Minibinder design against a Panacea domain-containing protein

A phenylalanine near the C terminus stood out at the binding site of this target, a Panacea domain-containing protein from Xanthomonas phaseoli. It lay on a helix that mixed hydrophobic and charged side chains. All structures and outcomes here were predicted by computer, and none was tested experimentally.

Target sequence: MSFNQVKTAQVASWLLFRSGKSMEILKLMKLLYLVDRAALAKYGFSVTGDKMVSMPHGPVLSQTLDLMNGAGASVHDGWDSKIMDRAGRRIALRDGVSVDRESLDEISDAELDLMESVFREYGEKSSWDLREYTHNHCSEWQDPCGSSVPIAYESIFKAFGRENELAASLASHLRADDRIDRVFLEL

Starting binder, 94 residues: MRRKRIKKSILKEIVTFVADMFDIYNPDDIGGFYLSEDEQRKLQRIADNVDNINRDELKVLLEIFQRFLAKGGGSKHLRRIEDFLAKQVEEMGD

At the start, binder helices 1 and 4 covered target Ile180 and Phe184, a binder loop met target Tyr43, and binder Lys76 paired with target Asp105 and Glu106.

Candidate 1. Swapping binder Glu13 to Met, in helix 1, was predicted to strengthen binding. The glutamate had formed a salt bridge with target Arg179, whereas methionine packed against target Ile180 and Val183. Covering these hydrophobic side chains was probably worth more than the ion pair. The swap was kept.

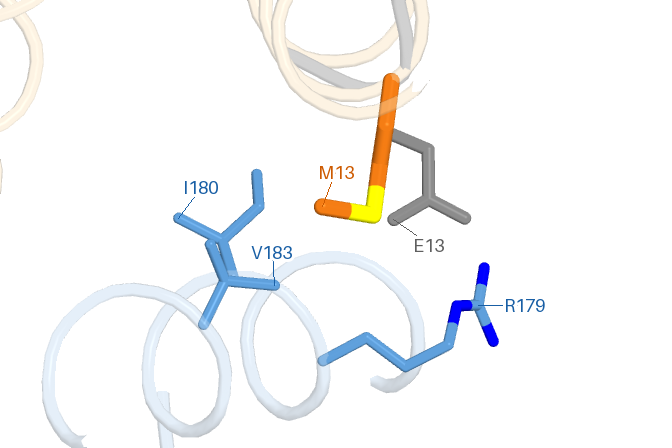
Glu13 to Met beside target Arg179, Ile180 and Val183, with the old side chain gray, the new one orange and target residues blue. Only one of the repeated predictions is pictured each time, with dashes for its possible hydrogen bonds; a bond that most other predictions lack is treated as absent in the text.

Candidate 2. Binder Lys7 to Ile, also in helix 1, scored below the best design so far and was dropped. Neither side chain held a contact with the target. Binder Tyr25 and Ile30 lost their packing on target Tyr43, and Ile30 also left Ala110, though the contacts did not explain why.

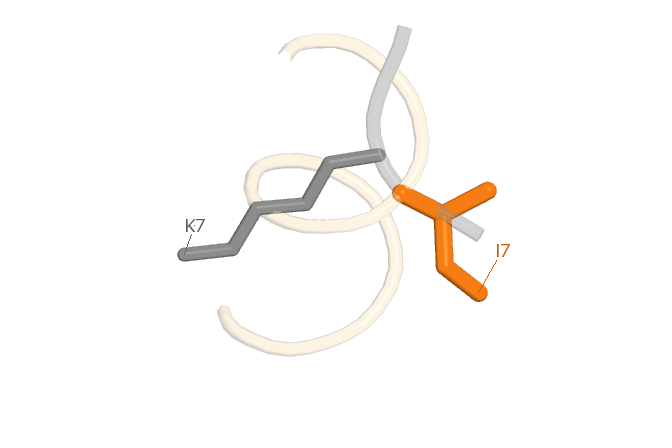
Lys7 to Ile, with no target residue near enough to draw.

Candidate 3. Binder Asp28 to Ile, in the loop, was predicted to weaken binding greatly and was not kept. The aspartate had no steady target contact, and the variant could not be placed reliably on the target, leaving the cause unclear.

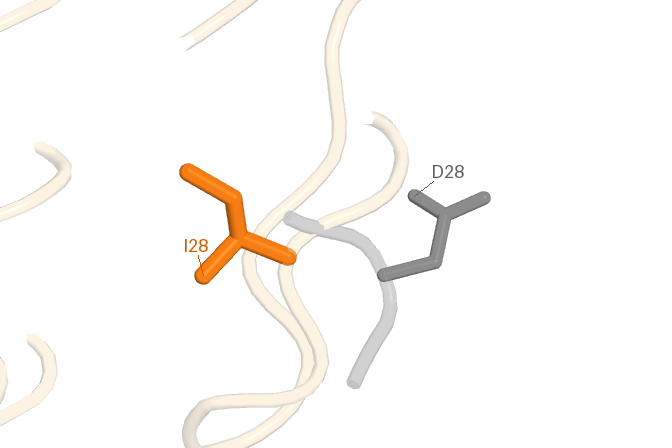
Asp28 to Ile, with no target residue within drawing range.

Candidate 4. With loop residue Tyr25 swapped to Lys, the binder scored level with the best design so far, which stayed in place. Tyrosine had rested on target Tyr43 and Gly44. Lysine lay against Gly44, Phe45 and His173, hydrogen bonding to His173 and the Gly44 backbone, apparently an even trade.

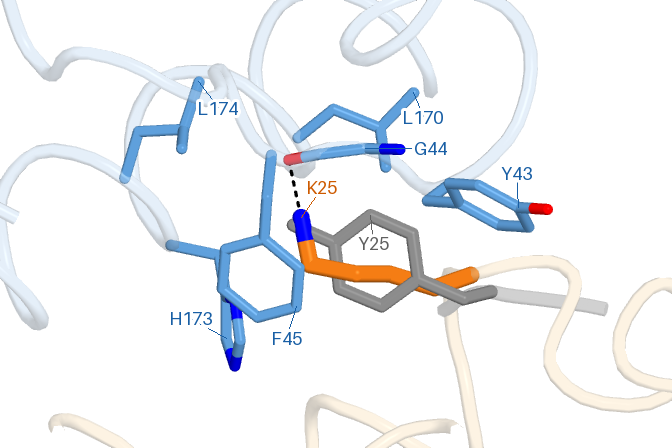
Tyr25 to Lys among target Tyr43, Gly44, Phe45, Leu170, His173 and Leu174.

Candidate 5. Binder Asp20 to Asn, in helix 1, left predicted binding essentially unchanged and was set aside. Both side chains only grazed target His173, so the charge seemed to matter little here.

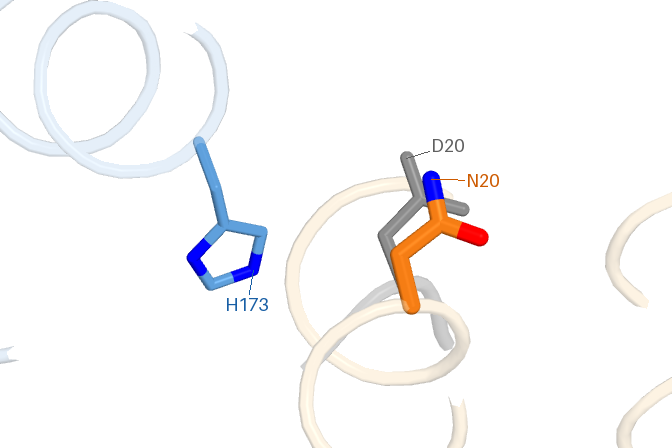
Asp20 to Asn next to target His173.

Candidate 6. Binder His77 to Asp, in helix 4, scored far below the best design so far and was discarded. Histidine had packed on target Met1 and Asp177 and hydrogen bonded to Asp177 and Asp181. The variant had no dependable binding mode, plausibly because this acidic surface repelled another carboxylate.

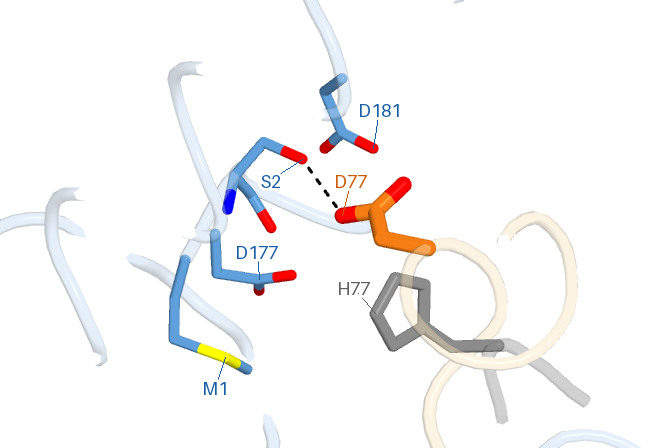
His77 to Asp near target Met1, Ser2, Asp177 and Asp181.

Candidate 7. Combining binder Phe17 to Leu, Ile24 to Val, Asp29 to Glu and Arg80 to Gln was predicted to weaken binding sharply. In helix 1, Phe17 had spanned target His173, Ala176, Asp177 and Ile180, while loop residue Ile24 had covered Leu170 and His173. Asp29 and Arg80 had been marginal. Smaller side chains may have cost packing, but no trustworthy complex emerged and no single swap could be blamed. None was kept.

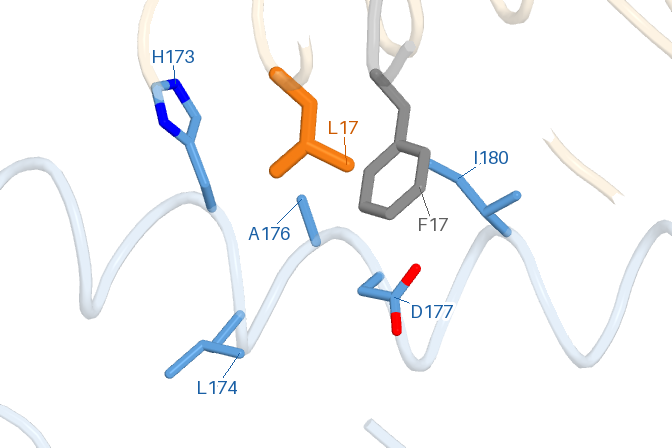
Phe17 to Leu facing target His173, Leu174, Ala176, Asp177 and Ile180.

Candidate 8. Binder Tyr25 to Lys together with Asp28 to Ile scored above the best design so far, and both were carried forward. Lys25 gave up the tyrosine's packing and only brushed target Leu166, while Ile28 lightly touched Tyr43. Binder Asn26 now packed on target Leu170, Gly72 gained a backbone hydrogen bond to Ser108, and Ile24 left Leu170 and His173. Since one swap alone had been neutral and the other very costly, the gain probably came from the pair reseating the loop.

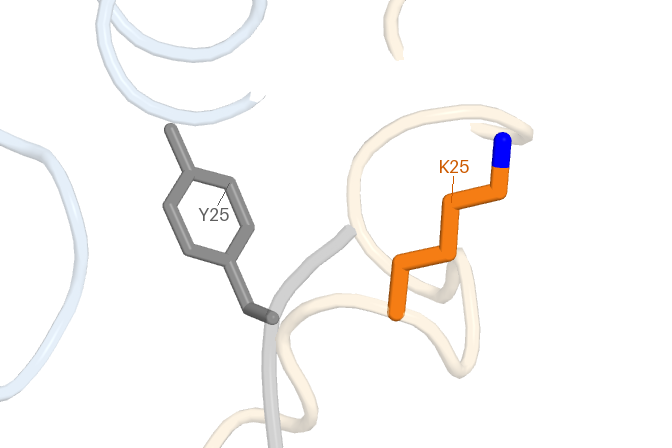
Tyr25 to Lys, with the old binder laid onto the new pose and no target residue close enough to show.

Candidate 9. A binder carrying Ile14 to Leu, Phe17 to Leu, Asn26 to Gly and His77 to Thr scored well below the best design so far and was rejected. Ile14 had packed on target Ile180 and Phe184, Phe17 on His173, Asp177 and Ile180, Asn26 on Leu170, and His77 on Met1, Asp177 and Asp181. Both helices and the loop changed at once, and without a reliable complex their effects could not be separated.

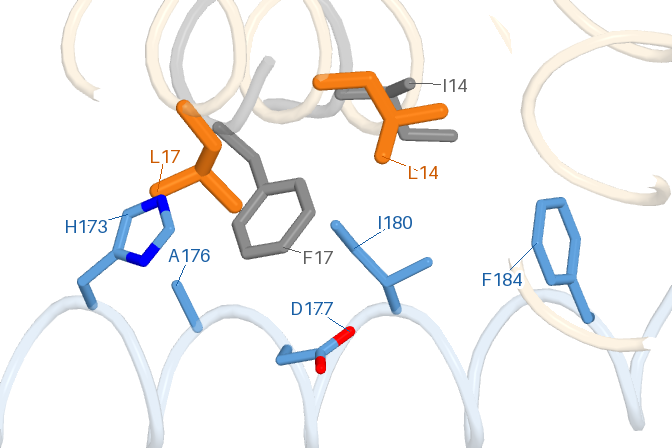
Phe17 to Leu and Ile14 to Leu, laid onto the earlier design's pose, with target His173, Ala176, Asp177, Ile180 and Phe184.

Candidate 10. Binder Ile24 to Leu, Asn26 to Asp, Gly72 to Ser and His77 to Asp were together predicted to weaken binding severely, and were dropped. The variant's placement was uncertain. Ile24 had already left the interface, but Asn26 had met target Leu170, and the Gly72 backbone had hydrogen bonded to Ser108, Asp109 and Ala110. Asp77, very costly alone in candidate 6, could have accounted for the loss.

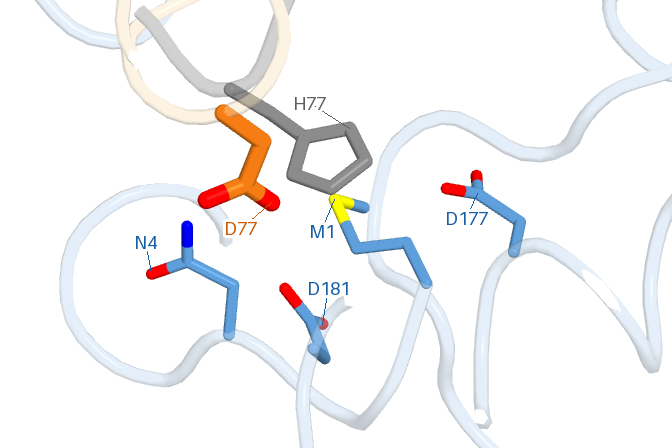
His77 to Asp, laid onto the earlier design's pose, with target Met1, Asn4, Asp177 and Asp181.

Candidate 11. Binder Ile81 to Arg, in helix 4, made no real difference to predicted binding and was not adopted. Isoleucine had packed on target Ile180 and Phe184. Arginine kept Ile180 and formed salt bridges with Asp177 and Asp181, which perhaps just offset its lost contact with Phe184.

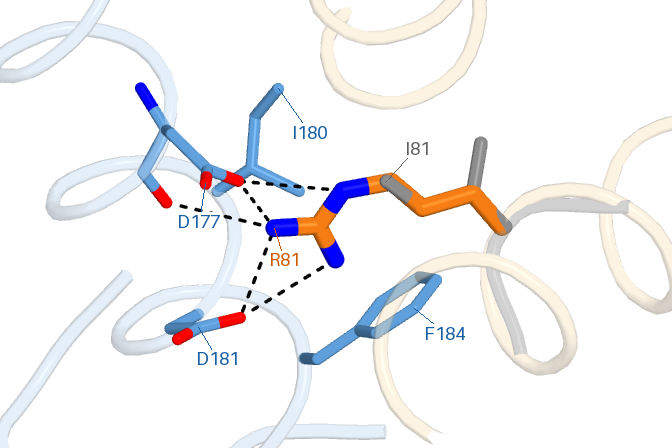
Ile81 to Arg among target Asp177, Ile180, Asp181 and Phe184.

Candidate 12. Binder Ser9 to Glu, Ile14 to Leu, Asp20 to Asn and Ile81 to Arg were jointly predicted to strengthen binding, and all were kept. Position 9 stayed off the target, and Leu14 preserved the packing on Ile180 and Phe184. Asn20 now hydrogen bonded to target His173, which binder Phe17 and Met21 released, and Arg81 again paired with Asp177 and Asp181. Binder Ile6 reached target Glu186 and Leu187, and Ile10 reached Phe184. Asn20 and Arg81 had each been neutral alone, so no single swap could take the credit.

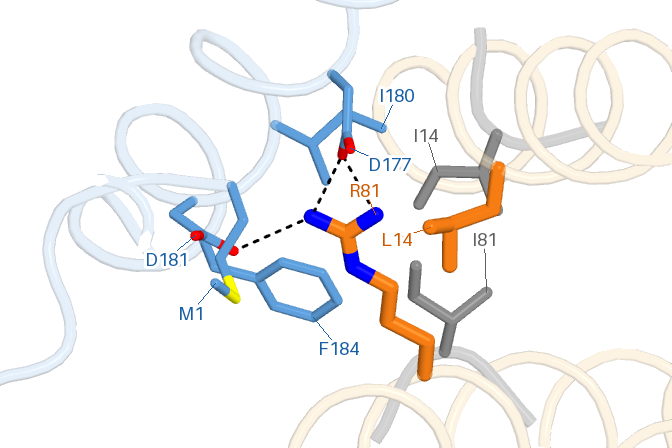
Ile81 to Arg and Ile14 to Leu with target Met1, Asp177, Ile180, Asp181 and Phe184.

Candidate 13. Binder Ile10 to Ala, Met13 to Glu, Asn26 to Ser and His77 to Asp scored far below the best design so far and were discarded. Ala10 lost target Leu187. Glu13 regained the Arg179 salt bridge but lost Val183, and Ser26 lost the hydrogen bond to Arg162. Asp77 traded packing on target Met1 for a hydrogen bond to Asn4 and sat near the like-charged Glu106. Earlier single swaps made Glu13 and Asp77 the likeliest causes.

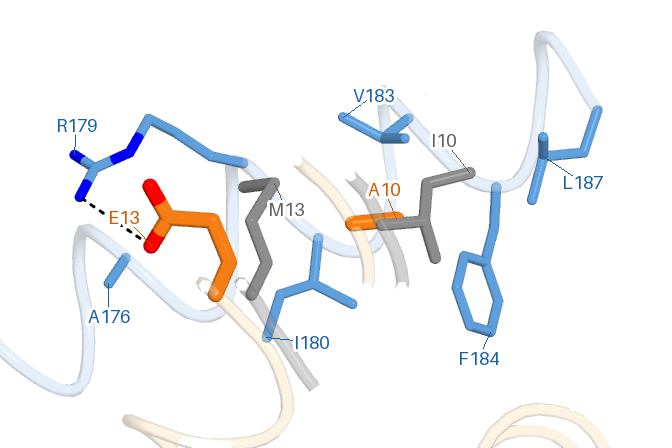
Met13 to Glu and Ile10 to Ala along target Ala176, Arg179, Ile180, Val183, Phe184 and Leu187.

Candidate 14. Binder Ile10 to Ala with Val60 to Ile scored on a par with the best design so far, which was retained. Alanine kept target Phe184 but lost Val183 and Leu187, and position 60, in helix 3, stayed away from the target. Binder Leu14 lost its packing while Phe17 and Met21 returned to target His173, suggesting that helix 1 shifted to compensate.

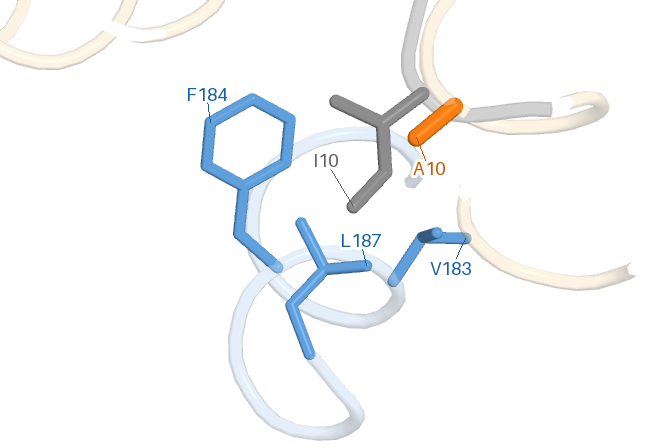
Ile10 to Ala opposite target Val183, Phe184 and Leu187.

Candidate 15. Binder Met21 to His, in helix 1, plus Gly74 to Ser, in a loop, was predicted to weaken binding markedly and was not kept. Unlike the methionine, His21 packed on target Phe45. Gly74 had skimmed Ser108, and serine also brushed Ile107 and Asp109. These added contacts did not explain the loss.

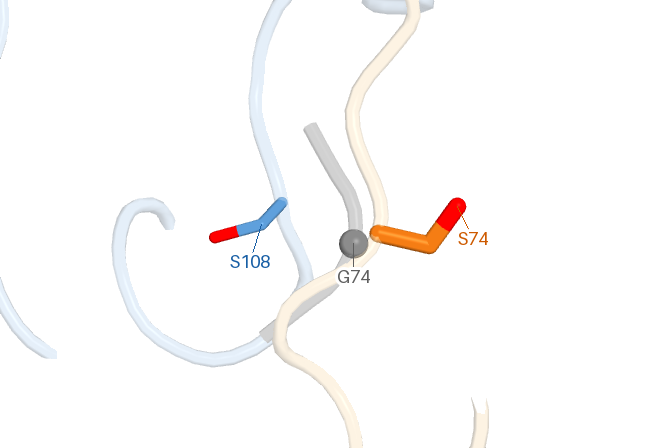
Gly74 to Ser beside target Ser108.

Candidate 12 was the best overall, scoring far above the start with a confidently predicted interface. It carried Ser9 to Glu, Glu13 to Met, Ile14 to Leu, Asp20 to Asn, Tyr25 to Lys, Asp28 to Ile and Ile81 to Arg.

Final binder: MRRKRIKKEILKMLVTFVANMFDIKNPIDIGGFYLSEDEQRKLQRIADNVDNINRDELKVLLEIFQRFLAKGGGSKHLRRREDFLAKQVEEMGD

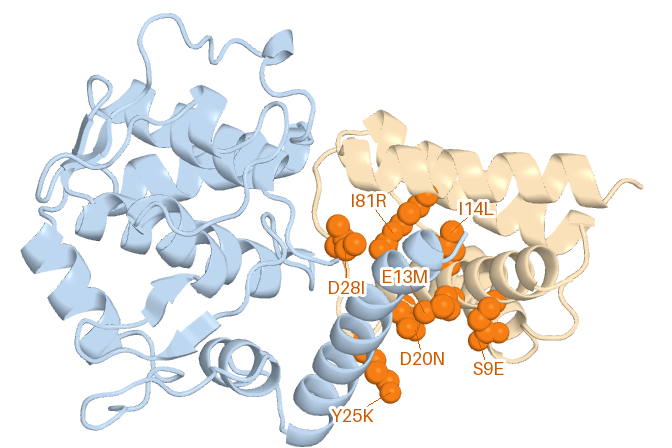
The final complex, with the target pale blue, the binder pale orange and side chains that differ from the start as orange spheres.

The predictions favored hydrophobic cover for target Ile180, Val183, Phe184 and Leu187, supplied by binder Ile6, Ile10, Met13, Leu14, Phe17 and Phe84. Methionine beat glutamate at position 13, while position 10 tolerated alanine in one pairing. Target Asp105, Glu106, Asp177 and Asp181 were met by binder Lys76, Arg80 and Arg81, with His77 alongside. The preferred design also placed binder Asn20 at target His173, Asn26 at Arg162 and Leu170, Ile28 and Ile30 on Tyr43, and the Gly72 backbone against Asp109 and Ala110.

The predictions argued most clearly against aspartate at binder position 77, and against Ile7 or unaccompanied Ile28, with Ile28 favored only alongside Lys25. Replacing Phe17, Gly72 or Gly74 also looked risky, though each was changed only in combination with other swaps.